A tryptophan, set among the helices of a MarR family transcriptional regulator, was the most distinctive residue of the target site. A methionine and a leucine added to its nonpolar surface, and several charged side chains lay nearby. The binder was a 94-residue minibinder. All structures and binding effects were computed, and none was measured.

Target sequence: MTLIKIKRVYEDPEPTDGYRVLVDRLWPRGMKKEHLKYDAWEKGITPSSELRKWFHENPIGNWESFSAMYRKELETSEAVQDFLTKIKSYETITLLYASKEPVRNHARILQQFLETHLGES

Starting binder: SELLRRLRGLKEAAEDFYRNRKVDYEKYLMRVLRAYLRAAKAMKKYEREKGSPEYRRLVKEIQITAVRFLKEETEENLRRFVEAIERLMEHVGQ

Folding the sequences together gives this model.
């Protein structure tokens, strides 16, 4: 079963990261394109633009609603189903994100969703 | 008012979703999510102009019941969600 890690884009790459996937809709602030080591940029499995913008207006207050809604977006997404199929061939993947927030960030929701659904596709 | 219109839209979307969830789940679910975001924006704007402790409590109840309904799509959870919406509509409409 594929191991799914999450890591901030600003942390050093490690050989144990495996397949490195950027999961932010926007390019990380302050990151030059040539400096980020990643294998794929999967915008289609990130929160919708409207949901993301709304979340960032009040991250603490909006977190619970955001989490529930993002999970629903993931449940109905063809891009997520395609991604689940794709990652089965990798021993390890690492989801890369820019946010400084260690708890209230979408990458953790995505990680949990993928872990739950990986055996089903 | 804009807030009342958005709250009515959210109530309708939630009821339509529950009624149609076995026919076209994705279509009606996305309508709920969109209606929620529109209502949430209107609720934030209203709070800045006319917010009160009672208003904030009622908004919080909508948030809690919405999350519960999205996690478990039962008639009881829909009822709780709709009732929370109606209570805020009543408060705002005076």
């Amino acid at each position: 079963m594929t191991l799914i890690k999450i890591k901030r884009v600003y942390e050093d790459p490690e050989p144990t990261d495996g397949y490195r996937v950027l999961v932010d809709r926007l390019w990380p602030r302050g990151m030059k394109k040539e400096h980020l080591k990643y294998d794929a940029w999967e915008k289609g499995i990130t929160p919708s633009s409207e949901l993301r913008k709304w979340f960032h207006e009040n991250p603490i207050g909006n977190w619970e609603s955001f989490s529930a809604m993002y999970r629903k977006e993931l449940e109905t997404s063809e891009a997520v189903q395609d991604f689940l199929t794709k990652i089965k061939s990798y021993e390890t993947i690492t989801l890369l994100y820019a946010s400084k927030e260690p708890v209230r960030n979408h990458a953790r929701i995505l990680q949990q969703f993928l872990e739950t659904h990986l055996g089903e596709s | 008012s804009e807030l009342l219109r958005r709250l009515r839209g959210l109530k309708e979307a939630a009821e339509d979703f529950y009624r149609n969830r076995k026919v076209d789940y994705e279509k009606y679910l996305m309508r709920v999510l969109r209606a929620y975001l529109r209502a949430a924006k209107a609720m934030k704007k209203y709070e800045r102009e006319k917010g009160s402790p009672e208003y904030r409590r009622l908004v919080k109840e909508i948030q809690i019941t919405a999350v519960r309904f999205l996690k478990e799509e039962t008639e009881e959870n829909l009822r709780r969600f709709v009732e929370a919406i109606e209570r805020l509509m009543e408060h705002v409409g005076q």

At the start, the binder's second helix laid L33, Y36, L37 and A40 over the patch around target W54 and M69, while its K44 paired with target E57. On the third helix, V67 rested against target E64, S65 and A68. Binder Y25, L29, L70 and E73 surrounded target K72. All replacements below were in the binder.

## Mutant 1: Y36F

Y36F was predicted to strengthen binding over the starting design. Removing the hydroxyl cost a hydrogen bond to target S65, but the ring stayed against W54 and M69, and binder Q63 gained a hydrogen bond to target N62. A wholly nonpolar ring may have suited this patch better. This mutant became the working design.

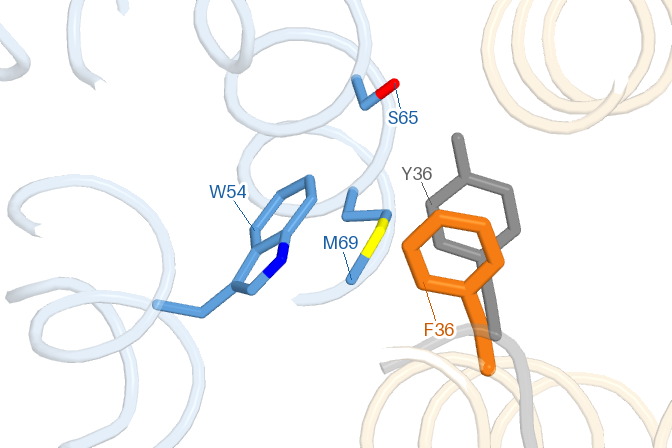
Y36F is shown with target W54, S65 and M69, with the old side chain gray, the new one orange and target residues blue. Here and below, any dashes link polar atoms that lie close in one sampled model; the text counts only contacts that most of the models share.

## Mutant 2: F36Y, V67S, E73V

Together, F36Y, V67S and E73V left predicted affinity about level. The binder shifted, and its new S67 touched target W54 and hydrogen-bonded to N62, S65 and the G61 backbone. Target K72 lost its salt bridge to binder E73 and its hydrogen bond to binder Y25. Gains and losses may have cancelled, and the working design stood.

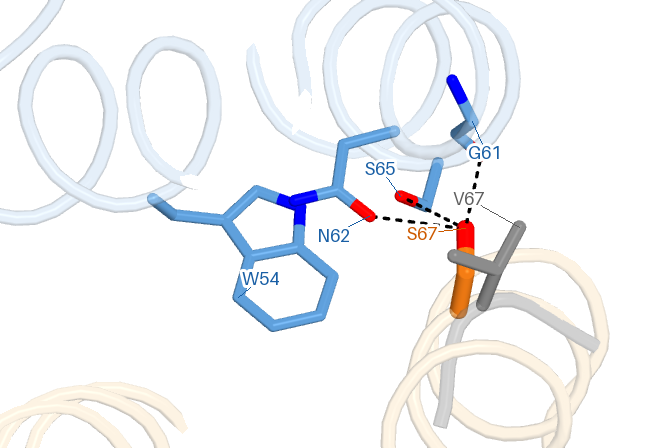
V67S is shown near target W54, G61, N62 and S65, with the old binder overlaid on the new pose.

## Mutant 3: I64L, V67A

The pair I64L and V67A was predicted to be tolerated, with no clear gain. The smaller alanine kept contact with target E64 but let go of S65 and A68, and the leucine only grazed E64. A new backbone hydrogen bond between binder Q63 and target S65 perhaps compensated. The mutant was not adopted.

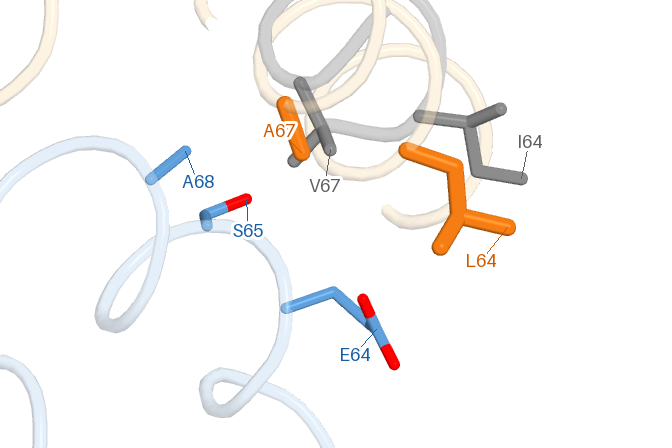
V67A and I64L are shown beside target E64, S65 and A68.

## Mutant 4: L29V, I64L

With L29V and I64L, predicted affinity rose, and both entered the working design. The valine leaned on target K72 as the leucine had, while binder position 64 made no lasting contact before or after. These contacts did not explain the gain or show which replacement supplied it.

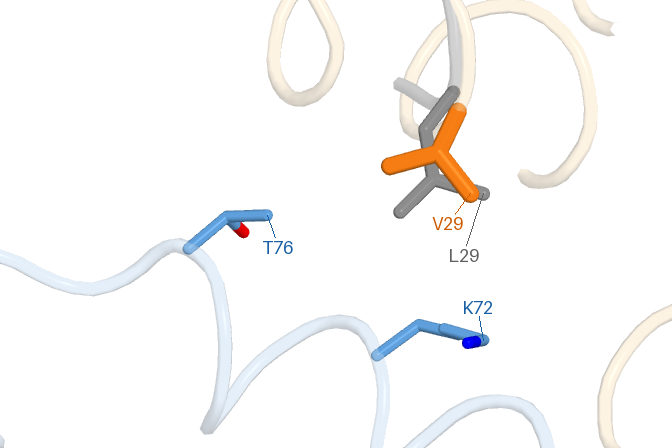
L29V is shown with target K72 and T76.

## Mutant 5: L70V

L70V was strongly disfavored by the calculation and was dropped. Valine on the third helix still met target A68 and K72, but the backbone hydrogen bond to K72 disappeared. Shorter and branched close to the main chain, valine may have seated this stretch of helix less well.

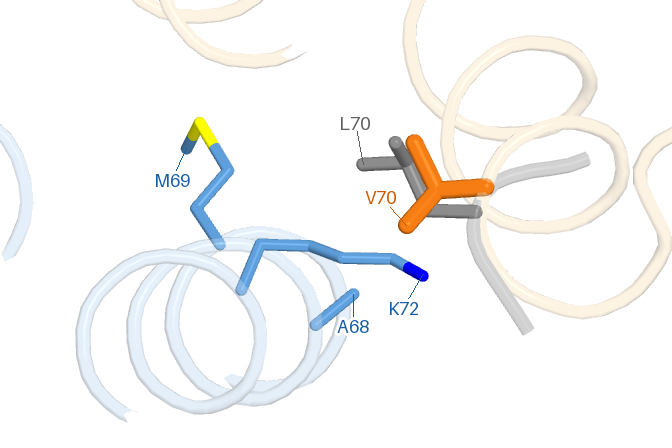
L70V is shown against target A68, M69 and K72.

## Mutant 6: R6Q, F36Y, V67S

The modelled interaction got much weaker with R6Q, F36Y and V67S. Binder position 6 stayed out of the interface, and the tyrosine regained its hydrogen bond to target S65. The serine merely brushed target E64 and A68, forming none of the hydrogen bonds seen in mutant 2. Uncompensated loss of the valine's packing was one possible cause, though no replacement was isolated.

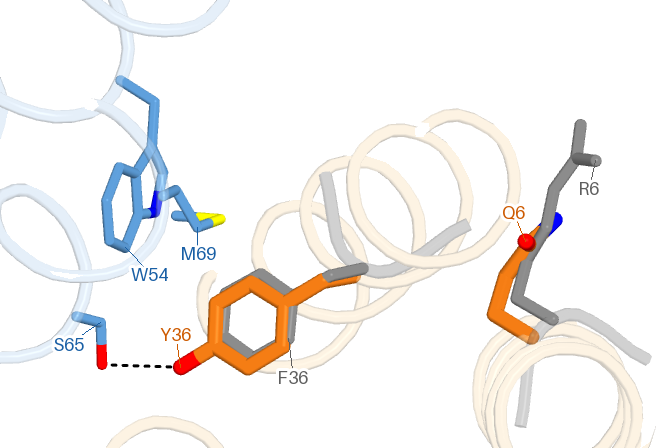
F36Y and R6Q are shown with target W54, S65 and M69.

## Mutant 7: T65S, V67A, K71E

The combination of T65S, V67A and K71E was predicted to be advantageous. Binder K71 had hardly reached target E64, whereas the glutamate lay against target A68 and formed a salt bridge with target R71. Binder A67 held on to target E64, and binder position 65 remained outside the interface. The charge reversal offered a plausible explanation, but it was not tested alone. All three joined the working design.

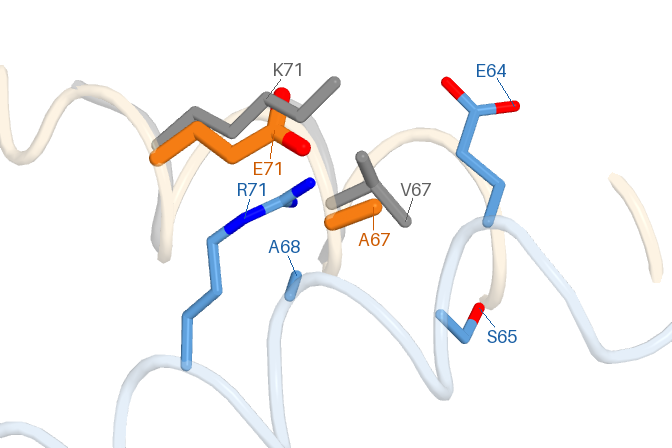
V67A and K71E are shown facing target E64, S65, A68 and R71.

## Mutant 8: Y25H, F36Y, L37F

Predicted affinity fell sharply with Y25H, F36Y and L37F. Histidine lost the hydrogen bond from binder Y25 to target K72, along with the packing against T76. Binder Y36 still met target W54 and M69, but binder positions 37 and 40 both lost W54. The bulkier F37 may have disturbed that fit, although any of the three could have contributed.

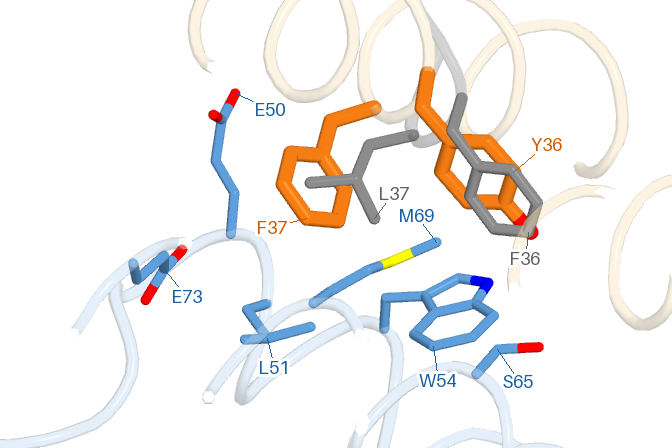
L37F and F36Y are shown with target E50, L51, W54, S65, M69 and E73.

## Mutant 9: M30S

M30S made little difference to the calculation and was not carried forward. The methionine had only skimmed target E73 and T76, and serine made no persistent contact, suggesting that this position on the second helix contributed little.

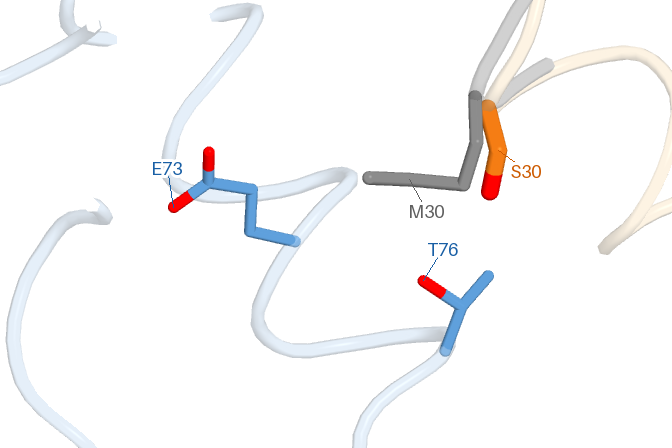
M30S is shown near target E73 and T76.

## Mutant 10: F36M

F36M was predicted to be severely damaging. The phenylalanine had lain against target W54 and M69, but the mutant could not be placed reliably on the target, so its contacts were unknown. A flexible methionine probably could not stand in for a flat, rigid ring.

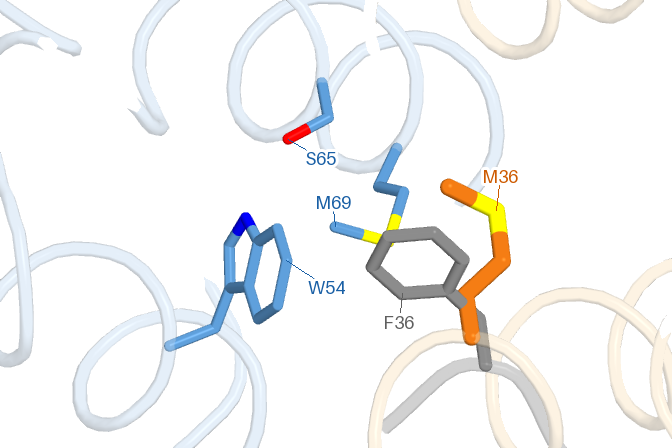
F36M is shown with target W54, S65 and M69.

## Mutant 11: L37I, L64Q

L37I with L64Q was predicted to weaken binding greatly. Isoleucine touched the same target residues as leucine, E50, L51 and W54, and binder position 64 remained marginal. Binder K60 lost a hydrogen bond to the backbone of target G61. These modest changes did not readily account for so large a drop.

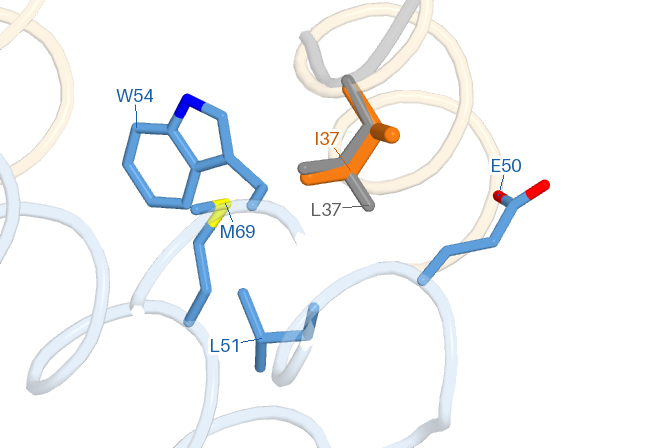
L37I is shown against target E50, L51, W54 and M69.

## Mutant 12: Y25K, L37Y, L70E

The calculation heavily disfavored Y25K, L37Y and L70E together and yielded no trustworthy arrangement of the complex. Two binder residues that had held target K72 became charged, and a large polar ring replaced the leucine beside target W54. Both parts of the interface may have been disrupted at once.

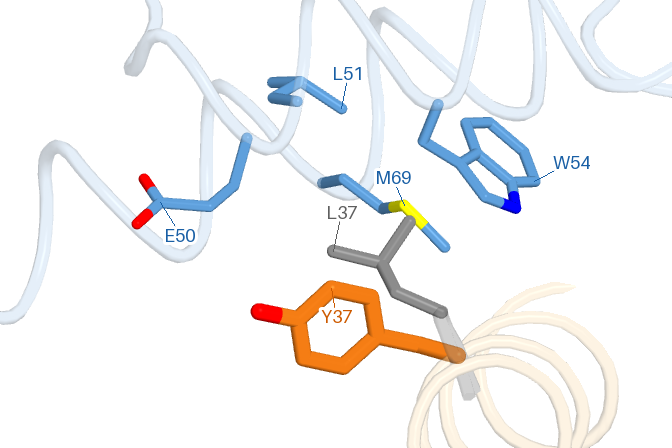
L37Y is shown with target E50, L51, W54 and M69.

## Mutant 13: F36H, L64M

F36H and L64M brought a steep fall in predicted affinity. Histidine hydrogen-bonded to target S65 and kept M69 but lost W54, while the new methionine settled against target E64. Although the two effects were not separated, the result suggested that covering the tryptophan mattered more than bonding to the serine.

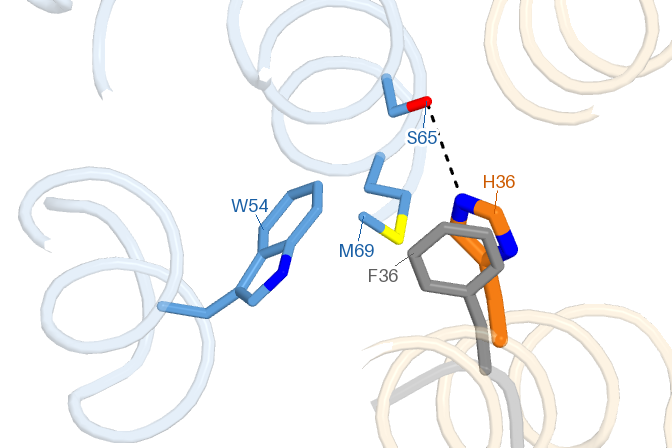
F36H is shown beside target W54, S65 and M69.

## Mutant 14: A67G, L70W, E71L

After A67G, L70W and E71L, the modelled interaction was far weaker. The new tryptophan spread across target S65, A68, M69 and K72, but the salt bridge to target R71 vanished. So did the contact of binder A40 with target W54 and the hydrogen bonds to target G61 and N62. The large ring may have propped the interface open, and glycine may have loosened the helix.

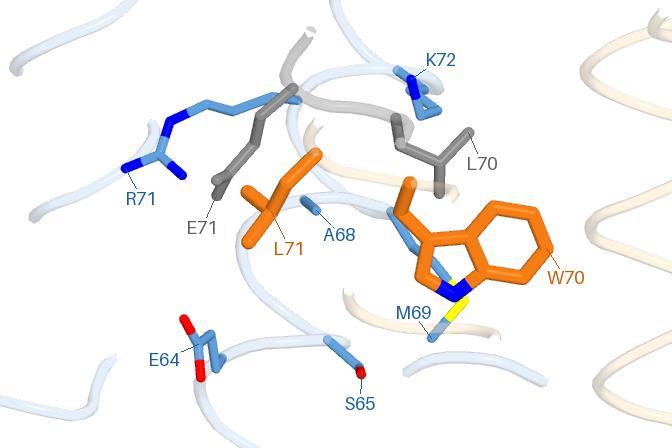
L70W and E71L are shown with target E64, S65, A68, M69, R71 and K72.

## Mutant 15: E26M

E26M lowered predicted affinity. Both side chains rested on target T76, so the contacts gave no explanation. Glutamate may simply have suited this edge of the interface better than a nonpolar chain.

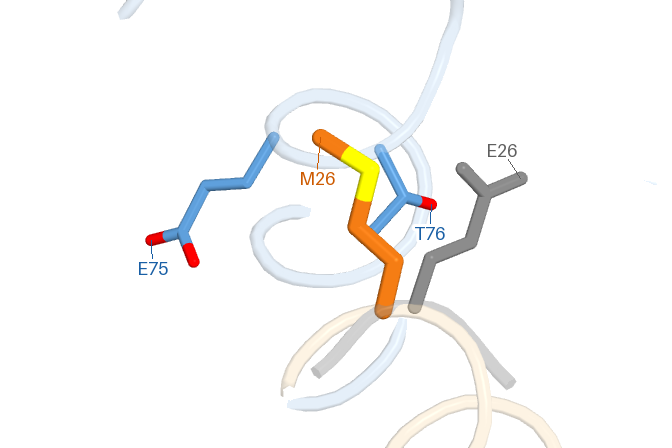
E26M is shown near target E75 and T76.

## Mutant 16: L37P, K60L

L37P and K60L together were predicted to be highly damaging. Proline gave up target L51 and W54 and scarcely reached E50, while binder L60 could not keep the lysine's hydrogen bond to target G61. Lacking a backbone amide hydrogen, proline probably also strained the second helix.

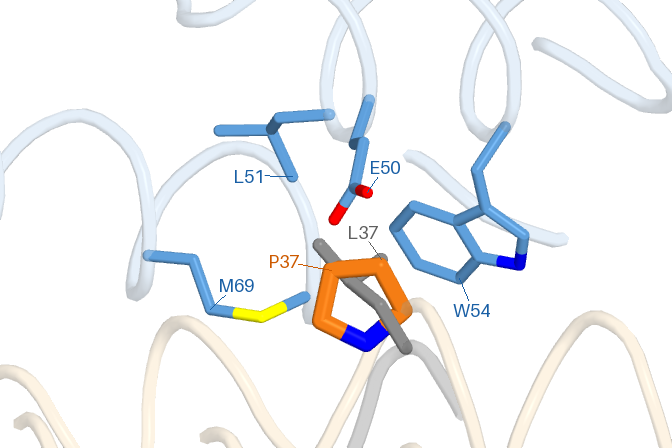
L37P is shown with target E50, L51, W54 and M69.

## Mutant 17: V29Q, L33V, K60V

Binding was predicted to be much weaker with V29Q, L33V and K60V, and no dependable pose emerged. In the working design, binder V29 and L33 had met target K72, L33 had also covered target M69, and binder K60 had bonded to target G61. Disturbing several supports together was a likely cause.

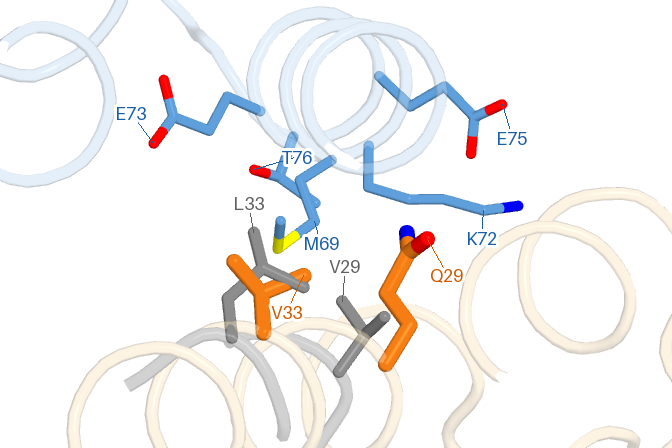
L33V and V29Q are shown with target M69, K72, E73, E75 and T76.

## Mutant 18: L33M

L33M was disfavored by the calculation. Methionine reached target M69 and K72 just as leucine had, leaving the loss unexplained by contacts. Its more flexible chain may have been costlier to hold in place.

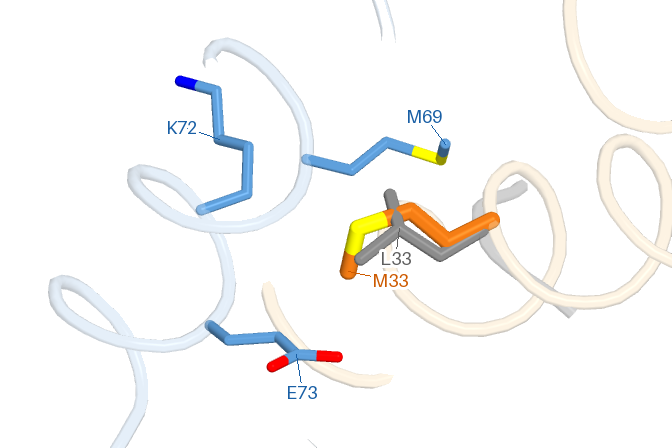
L33M is shown against target M69, K72 and E73.

## Mutant 19: K44R, E71L

K44R and E71L weakened the modelled interaction. Arginine preserved the salt bridge to target E57, whereas leucine kept contact with target A68 but could not pair with R71. That lost charge pair seemed the likelier cause, consistent with mutant 7, though K44R could not be excluded.

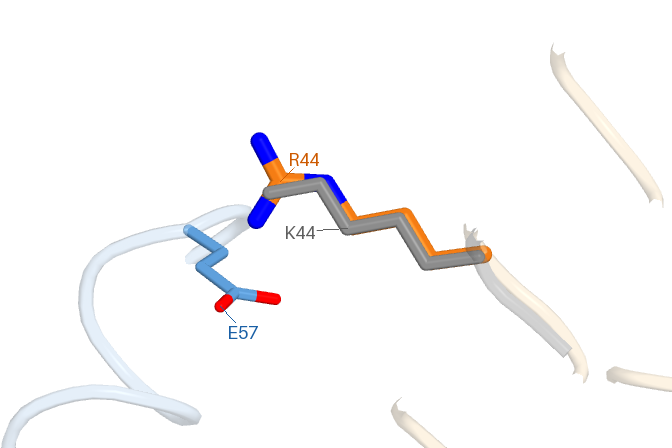
K44R is shown with target E57.

## The final design

Mutant 7 was the best overall, and the calculation favored it over the start by a wide margin. It carried L29V, Y36F, I64L, T65S, V67A and K71E.

Final binder: SELLRRLRGLKEAAEDFYRNRKVDYEKYVMRVLRAFLRAAKAMKKYEREKGSPEYRRLVKEIQLSAARFLEEETEENLRRFVEAIERLMEHVGQ

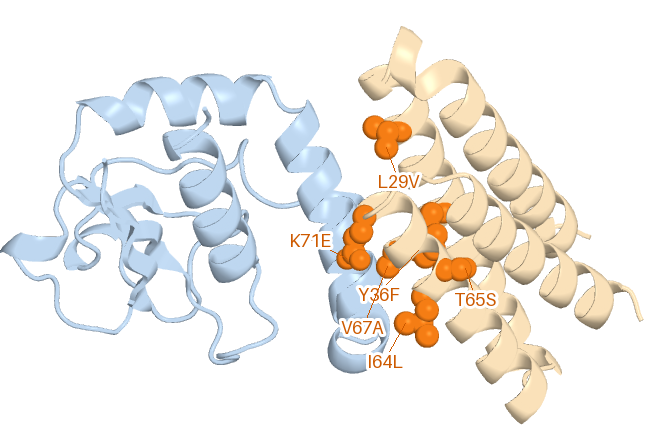
The whole final complex is shown with the target pale blue, the binder pale orange and the side chains changed from the start as orange spheres.

## What the target wanted

The predictions favored a nonpolar face on the binder's second helix, covering target L51, W54 and M69. Phenylalanine did best at binder position 36, supported by leucines at 33 and 37 and a small alanine at 40. Around target K72, the preferred binder combined packing from V29 and L70 with a hydrogen bond from Y25 and a salt bridge from E73.

At the margins, the calculation favored complementary polar groups: binder K44 opposite target E57, binder E71 opposite target R71, and binder K60 and Q63 hydrogen-bonding to target G61 and N62. Glutamate was preferred to methionine at binder position 26, alanine sufficed at 67, and position 30 tolerated serine.

The clearest replacements to avoid, each tested alone, were F36M and L70V, followed by L33M and E26M. Every mutant that altered binder L37, Y25 or K60, or removed E71, was also disfavored, although each carried other replacements. Overall, the predictions favored closely fitting nonpolar side chains and paired charges, and extra bulk or an extra hydrogen bond did not ensure a gain.